Scientist: The target is the HTH-type transcriptional regulator MtrR from Mycobacteriales: MPRQEREQWILTAAADEFGDATFAASSMNGIAARAGVSKALVLAYFGSKEDLYAACVERAGERLATAIGEALAGSPARSEVAEAVLTAIFTTLENQRSDWPVLYDRTVPSGRAREAARRQRTILRAQAAAAVTRTLGAVGLSDDDDLSAATLVWENMVSALVQWWRHHPECSADEMAGRARRVLLALSDRAVDEL

The starting binder is this nanobody, numbered sequentially along its chain: QVQLQESGGGLVQPGGSLRLSCAASGFKFNHFFMNWVRQAPGEGREWVSSIFGGSGMTYYADSVKGRFTIARDNVKNTLYLLMDSLKSDDTAVYYCARAPYGYPSNIDLYDSWGQGTQVTVSS

A model of the two together, with the target as the first chain:
Amino acid sequence: MPRQEREQWILTAAADEFGDATFAASSMNGIAARAGVSKALVLAYFGSKEDLYAACVERAGERLATAIGEALAGSPARSEVAEAVLTAIFTTLENQRSDWPVLYDRTVPSGRAREAARRQRTILRAQAAAAVTRTLGAVGLSDDDDLSAATLVWENMVSALVQWWRHHPECSADEMAGRARRVLLALSDRAVDEL
Amino acid sequence: QVQLQESGGGLVQPGGSLRLSCAASGFKFNHFFMNWVRQAPGEGREWVSSIFGGSGMTYYADSVKGRFTIARDNVKNTLYLLMDSLKSDDTAVYYCARAPYGYPSNIDLYDSWGQGTQVTVSS
Repeated sequence: MPRQEREQWILTAAADEFGDATFAASSMNGIAARAGVSKALVLAYFGSKEDLYAACVERAGERLATAIGEALAGSPARSEVAEAVLTAIFTTLENQRSDWPVLYDRTVPSGRAREAARRQRTILRAQAAAAVTRTLGAVGLSDDDDLSAATLVWENMVSALVQWWRHHPECSADEMAGRARRVLLALSDRAVDEL
Repeated sequence: QVQLQESGGGLVQPGGSLRLSCAASGFKFNHFFMNWVRQAPGEGREWVSSIFGGSGMTYYADSVKGRFTIARDNVKNTLYLLMDSLKSDDTAVYYCARAPYGYPSNIDLYDSWGQGTQVTVSS
């Protein structure tokens, strides 16, 4: 197996361990067991638990940011922006659902690993803000604080849907995107009707 | 309208330093990723560095880490690139650019570009 394929195999196992157990509760032995390799080999590739986690969040962030950026650039109609972004998110996560809880793990101690996660979350937050601004700005929401709060609501909604999805592993990415769309439409239609 | 104007380029010897500036107007600077991109003679455009206007979080290409520093001033709406330990292969036109969708390394998604400033590193 080429070195790059082995690195990706270890990163996949590590993301699953970190996502299932959190950073704090994860162990290099547990990661090695998931990957079917020795702890020594994992350390030879990545050096430390913190550097391995940093590599996991960088890979997760890059995959998600790329897919979301392409969805946003595709210039979907205003009413379809949220669905396009949700589809990109769930499709990207379908074979690595642990990437989301890894990105948002609160147990990571201060240092390089936490900063790596914050760098990725900053990109994702900016993308969320762009989507929210495009979607909600078009119906008259232009106050910067309102849009900032809505961005936080959006990110937490995605986190909640992923958490639900991890307990329903039989659901496909397409089913999740459809579910999220239906929930958003129900909330949006009620709000518009009452305004 | 978005306007971006670079300045501070010039001729410098290897090992030297330069500071590039980019004056920005027409948008809320703290809401966007601001980026430096360079294009060497006969080459495609290469992402160099990005900063998020709001938090000041910074991102660097591997080729410039430890040598270049990106910074911004939200009061003056100005983006900076401090270049130290310059090498001949840093010779390029340097562009300031805005990323509306947050992902810094995909320059095809940038929506606003300055006209560029030439940096030449030669002995």

Colleague: All the structures and binding effects we discuss are computed predictions, not measurements.

Scientist: Say we mutate the binder's threonine 58, which grazes the target's Arg119 from CDR2, to arginine. Gain, loss, or no real change in binding?

Colleague: A large predicted loss. The variant has no reliable bound pose, and threonine's faint contact doesn't explain why.

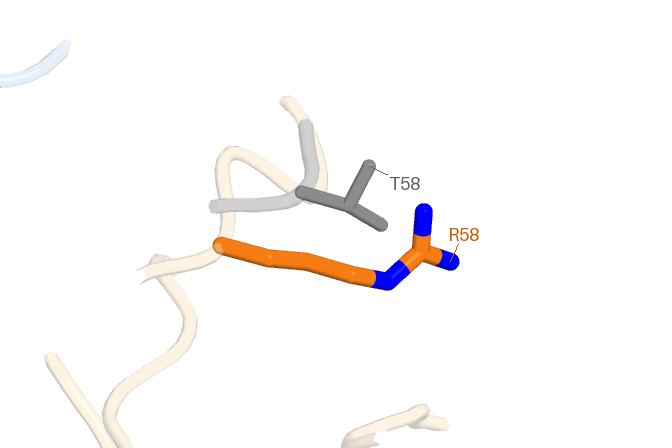
Threonine 58 to arginine, with the old side chain gray and the new one orange; target residues, otherwise blue, are too distant to be drawn. In every panel, a dashed line is a polar contact in that particular model; the text follows the consensus of the predictions, so the two can differ.

Scientist: In CDR3, Tyr101 rests on the target's Leu72 and Ala73, and its backbone hydrogen-bonds to Gln127. Would tyrosine 101 to valine compromise the hold?

Colleague: Yes, severely, the prediction says. No convincing complex emerges. Valine is hydrophobic, but probably too short to cover that patch.

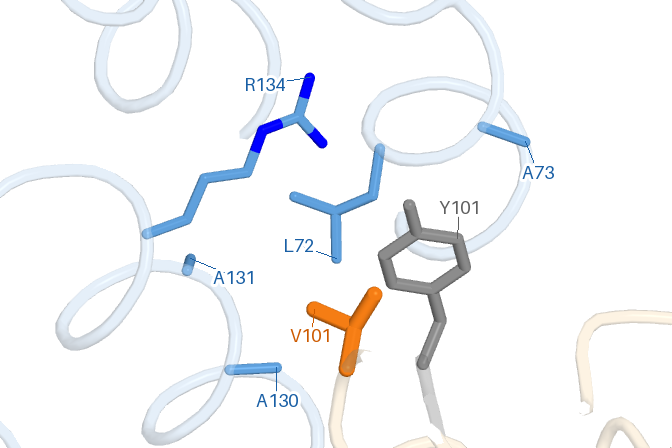
Tyrosine 101 to valine, near target residues Leu72, Ala73 and Ala130.

Scientist: The binder's Tyr59 lies against the target's Arg119 and Ile123, hydrogen-bonding to the Arg119 backbone. Is binding preserved with tyrosine 59 to glycine?

Colleague: No, predicted binding is greatly reduced, and the binder's placement becomes uncertain. Glycine offers neither ring nor hydroxyl, so both interactions presumably go.

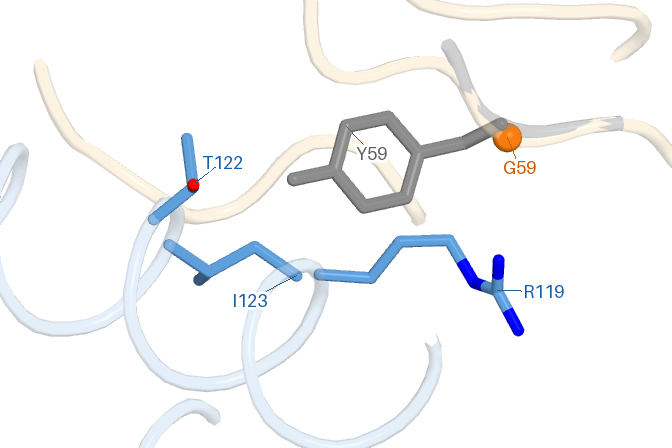
Tyrosine 59 to glycine, overlaid on the earlier pose beside target residues Arg119, Thr122 and Ile123.

Scientist: Back to the ring on the target's Leu72 and Ala73. Is binding lower or higher after tyrosine 101 to aspartate?

Colleague: Much lower in the prediction, with no trustworthy pose. Burying a charge against nonpolar residues is costly. Together with valine, this suggests the site needs a large, uncharged side chain.

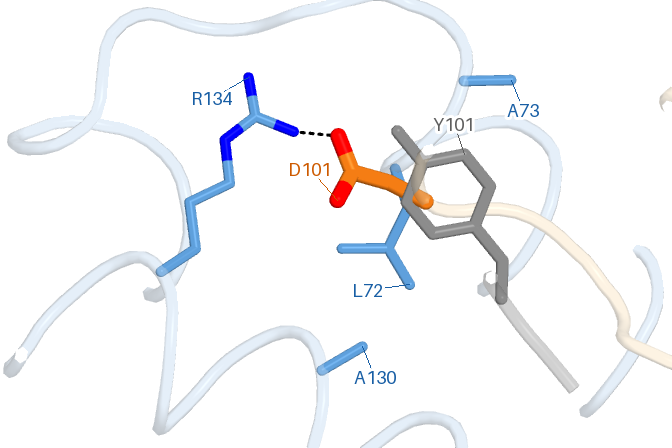
Tyrosine 101 to aspartate, near target residues Leu72, Ala73, Ala130 and Arg134.

Scientist: The binder's Phe52 covers the target's Thr122 and Ala126. Does phenylalanine 52 to methionine leave binding unchanged?

Colleague: No, computed binding drops sharply, and no clear pose remains. A flexible chain may be a poor substitute for a flat ring against these small helical residues.

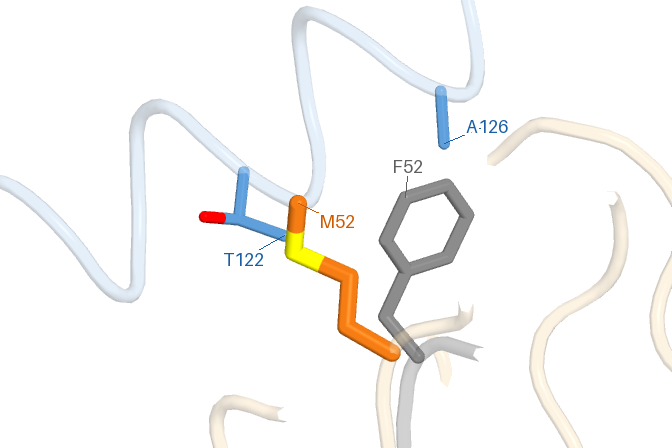
Phenylalanine 52 to methionine, overlaid on the earlier pose beside target residues Thr122 and Ala126.

Scientist: I'm thinking about threonine 58 to isoleucine with tyrosine 103 to histidine. The threonine skims the target's Arg119, while the tyrosine meets its Ala65 and Ile123. Worth it?

Colleague: Probably not; binding is predicted to fall steeply, with no dependable pose. The smaller, more polar histidine might pack poorly, but either mutation could be responsible.

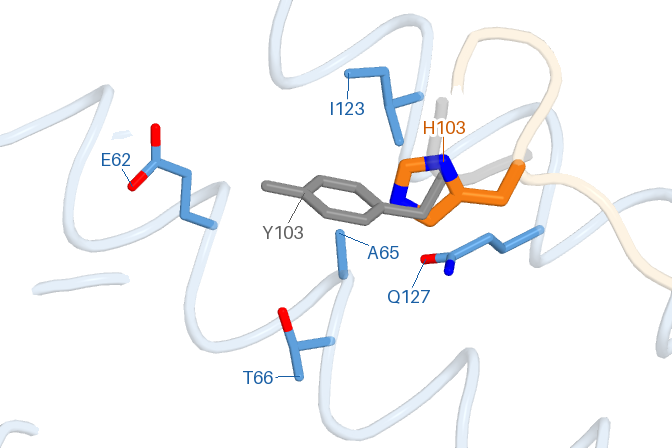
Tyrosine 103 to histidine, near target residues Glu62, Ala65 and Ile123.

Scientist: Say we change only that contact with the target's Ala65 and Ile123, taking tyrosine 103 to glycine. Gain, loss, or no real change?

Colleague: A large computed loss, and the binder cannot be placed with confidence. Removing the side chain probably leaves a gap against the helices and loosens the loop.

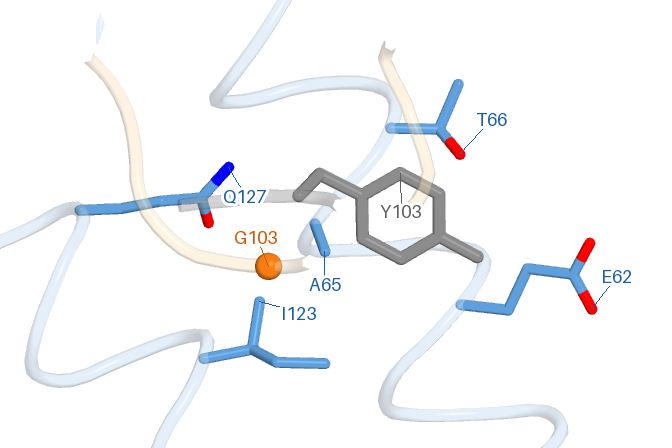
Tyrosine 103 to glycine, overlaid on the earlier pose near target residues Glu62, Ala65 and Ile123.

Scientist: Would threonine 58 to valine plus leucine 109 to valine compromise the hold? The threonine brushes the target's Arg119, and the leucine sits on its Gly69 and Ala73.

Colleague: Yes, a far weaker hold is expected, without a well-defined complex. Valine may not reach as leucine does, though this round can't separate the two mutations.

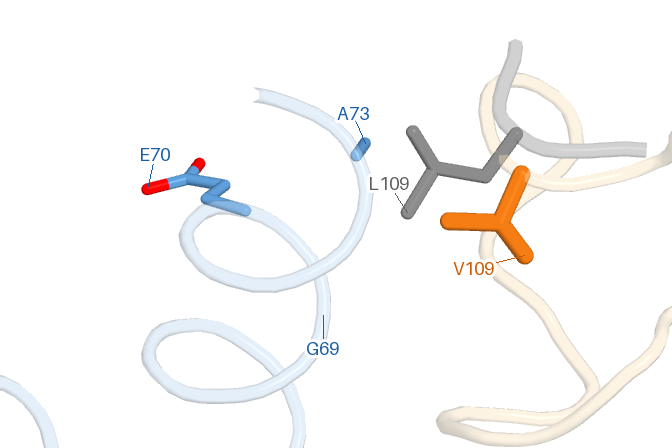
Leucine 109 to valine, overlaid on the earlier pose beside target residues Gly69, Glu70 and Ala73.

Scientist: Is binding preserved with serine 55 to aspartate and leucine 109 to tryptophan? The serine only just reaches the target's Thr122, while the leucine meets its Gly69 and Ala73.

Colleague: Preserved and improved, by the prediction. Asp55 hydrogen-bonds to the target's Thr122, and Trp109 spreads over its Thr66, Gly69 and Glu70. A carboxylate is a good partner for a hydroxyl, and a helical glycine leaves room for a broad ring. Either could explain the gain. Both carry forward, and this variant replaces the starting design as the reference.

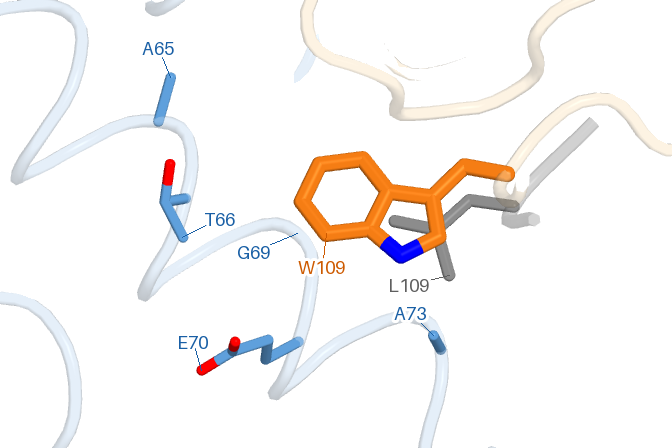
Leucine 109 to tryptophan, near target residues Thr66, Gly69, Glu70 and Ala73.

Scientist: Is binding lower or higher after phenylalanine 52 to tyrosine, at the ring covering the target's Thr122 and Ala126?

Colleague: Predicted to be higher, so Tyr52 joins the reference. It covers the same residues. Given the methionine result, an aromatic ring seems important, but the contacts don't show what the hydroxyl adds.

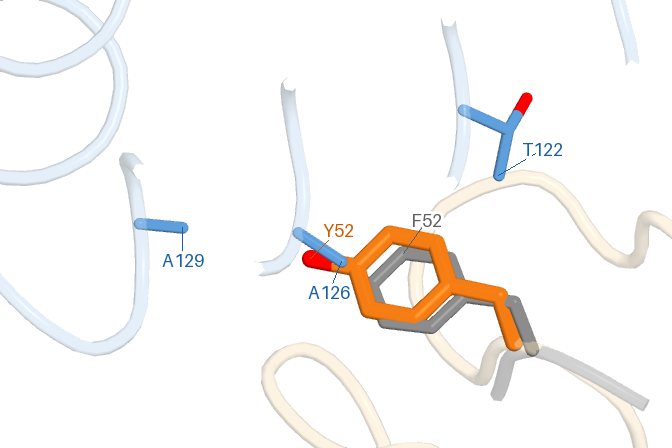
Phenylalanine 52 to tyrosine, beside target residues Thr122, Ala126 and Ala129.

Scientist: The binder's Gly102 lightly touches the target's Ile123, Ala126, Gln127 and Ala130. Does glycine 102 to proline leave binding unchanged?

Colleague: No, modelled binding goes far down. Proline presses on the target's Ala126 and Gln127 and makes a backbone hydrogen bond to the latter, but the binder's Tyr103 loses the target's Ile123. Proline's constrained backbone may shift its neighbor.

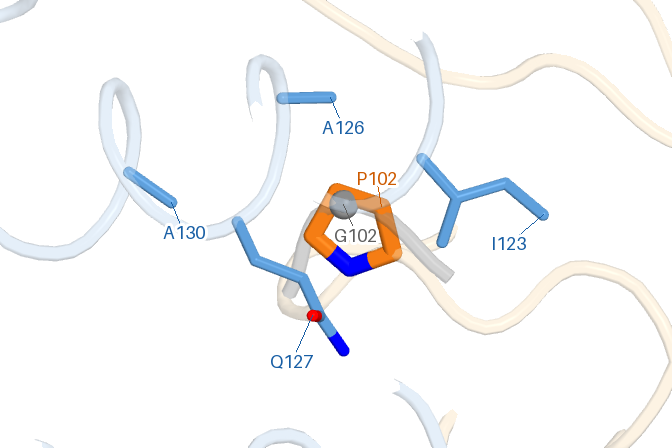
Glycine 102 to proline, among target residues Ile123, Ala126, Gln127 and Ala130.

Scientist: The binder's Met57 lies along the target's Arg118, Arg119 and Thr122. Is methionine 57 to aspartate worth it?

Colleague: Probably not; a large fall in binding is predicted. Asp57 forms a salt bridge with the target's Arg118 and both touches and hydrogen-bonds to Thr122. Elsewhere, the binder's Tyr103 gains contacts with the target's Glu62 and Gln120, while Asp55 stops packing against Thr122. An exposed salt bridge may not repay methionine's lost packing, especially with the binder's Asp55 putting another negative charge nearby.

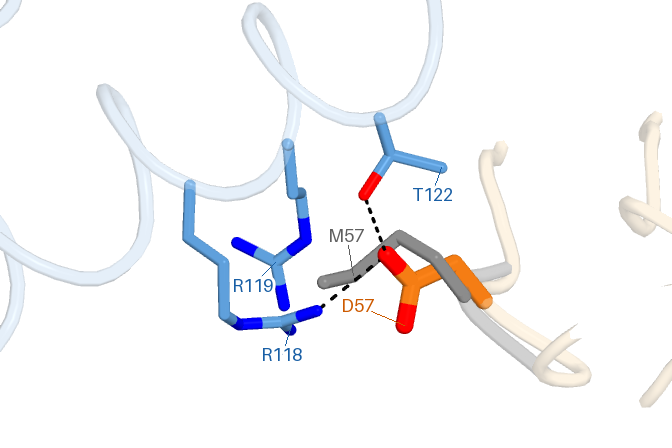
Methionine 57 to aspartate, beside target residues Arg118, Arg119 and Thr122.

Scientist: Say we engineer in proline 100 to glutamate, where the proline hardly meets the target's Ala130. Gain, loss, or no real change?

Colleague: A predicted gain, and Glu100 enters the reference. It settles against the target's Ala130. Along the binder's loop, Tyr101 picks up the target's Gly69, the Gly102 backbone hydrogen-bonds to its Gln127, and Tyr103 reaches its Gly61, though Trp109 loses contact with its Ala73. Removing proline perhaps lets CDR3 seat better.

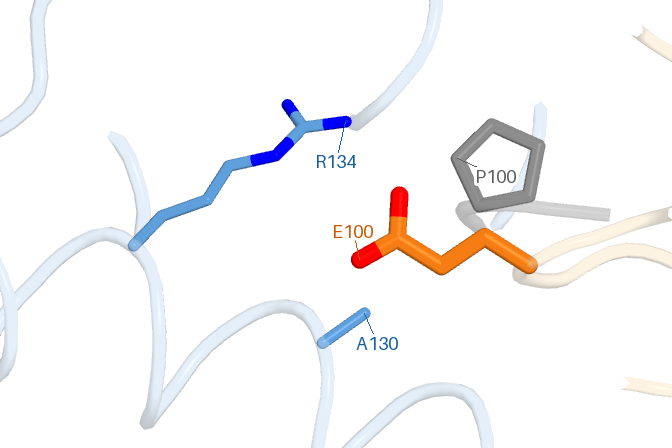
Proline 100 to glutamate, near target residues Ala130 and Arg134.

Scientist: The binder's Tyr103 now touches the target's Gly61, Glu62, Ala65, Gln120 and Ile123, with a hydrogen bond to Gln120. Would tyrosine 103 to isoleucine compromise the hold?

Colleague: Unlikely; the predicted hold stays about the same, and the reference keeps tyrosine. Isoleucine rests on the target's Ala65 and Thr66. The binder's Gly102 loses its hydrogen bond, while its His31 gains one to the target's Asp144. Compared with the earlier glycine round, this suggests hydrophobic bulk can suffice here.

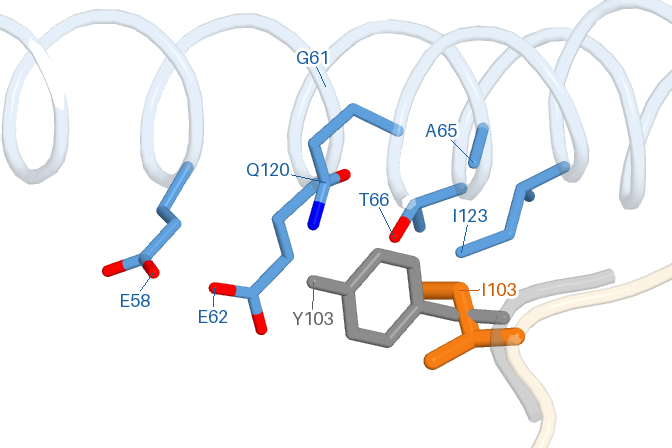
Tyrosine 103 to isoleucine, near target residues Glu62, Ala65, Thr66, Gln120 and Ile123.

Scientist: In CDR1, Phe33 leans on the target's Ile123 and Ala126. Is binding preserved with phenylalanine 33 to leucine?

Colleague: No, it's predicted to be much reduced. Leucine makes no lasting contact, and the binder's Tyr101, Gly102 and Tyr103 lose their respective links to the target's Gly69, Gln127 and Gly61. The ring probably both reaches the helix and supports CDR3.

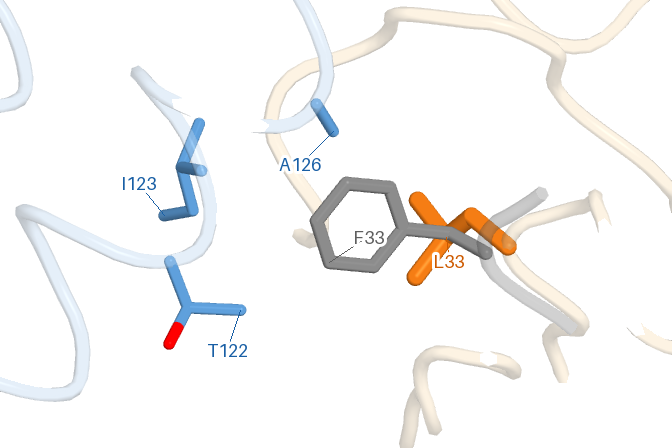
Phenylalanine 33 to leucine, beside target residues Thr122, Ile123 and Ala126.

Scientist: Is binding lower or higher after glycine 102 to serine with tyrosine 103 to phenylalanine? The glycine hydrogen-bonds to the target's Gln127, and the tyrosine to its Gln120 while packing across both helices.

Colleague: Far lower, as computed. Ser102 has no persistent contact, and Phe103 keeps only the target's Ala65 and Ile123. The binder's Glu100 gains a salt bridge to the target's Arg134, and Trp109 regains the target's Ala73. The lost hydrogen bonds and packing may outweigh these, but neither mutation is isolated.

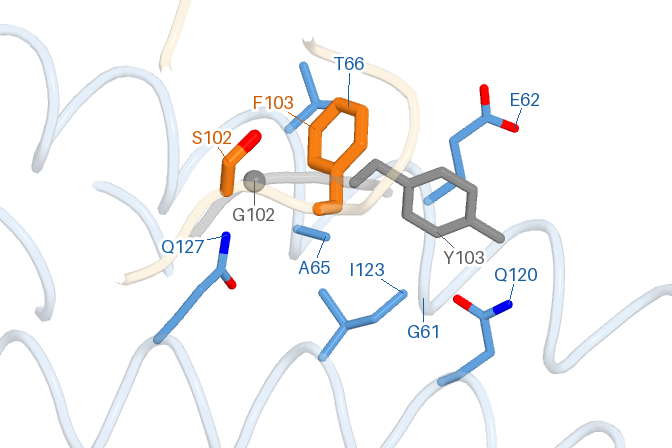
Glycine 102 to serine and tyrosine 103 to phenylalanine, near target residues Ala65, Gln120, Ile123 and Gln127.

Scientist: Which design comes out best overall?

Colleague: The reference carrying Tyr52, Asp55, Glu100 and Trp109. It is predicted to bind far better than the starting design, with a confidently modelled interface: QVQLQESGGGLVQPGGSLRLSCAASGFKFNHFFMNWVRQAPGEGREWVSSIYGGDGMTYYADSVKGRFTIARDNVKNTLYLLMDSLKSDDTAVYYCARAEYGYPSNIDWYDSWGQGTQVTVSS

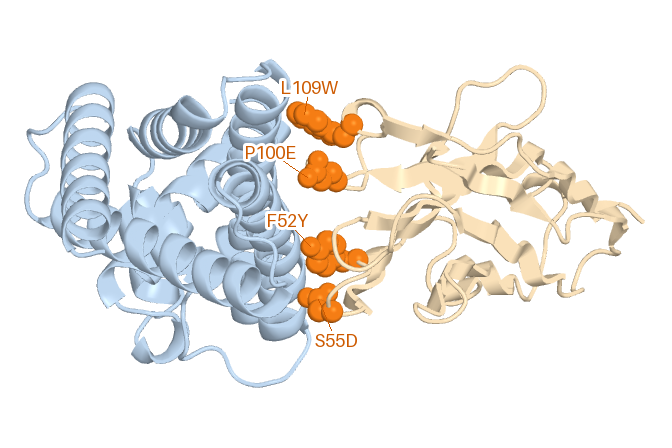
The final complex, with the target pale blue, the binder pale orange and the side chains that differ from the start as orange spheres.

Scientist: So what does this target want from a binder?

Colleague: The predictions favor broad side chains laid against its helices. Around the target's Arg119, Thr122, Ile123 and Ala126, that means aromatic rings at binder positions 33, 52 and 59, with tyrosine preferred at 52, and methionine's long nonpolar chain at 57. In CDR3, they favor a large ring at 101, glycine at 102, tyrosine or isoleucine at 103, and glutamate over proline at 100.

Asp55 and Trp109 are favored as a pair. In the final model, the aspartate hydrogen-bonds to the target's Thr122 and forms a salt bridge with its Arg125, while the tryptophan covers its Gly69 and Glu70.

The predictions argue against removing the rings at binder positions 33, 52, 59 or 101, and against aspartate at 57, arginine at 58, proline at 102 or glycine at 103. A new salt bridge is no assurance of better predicted binding when close packing is lost with it.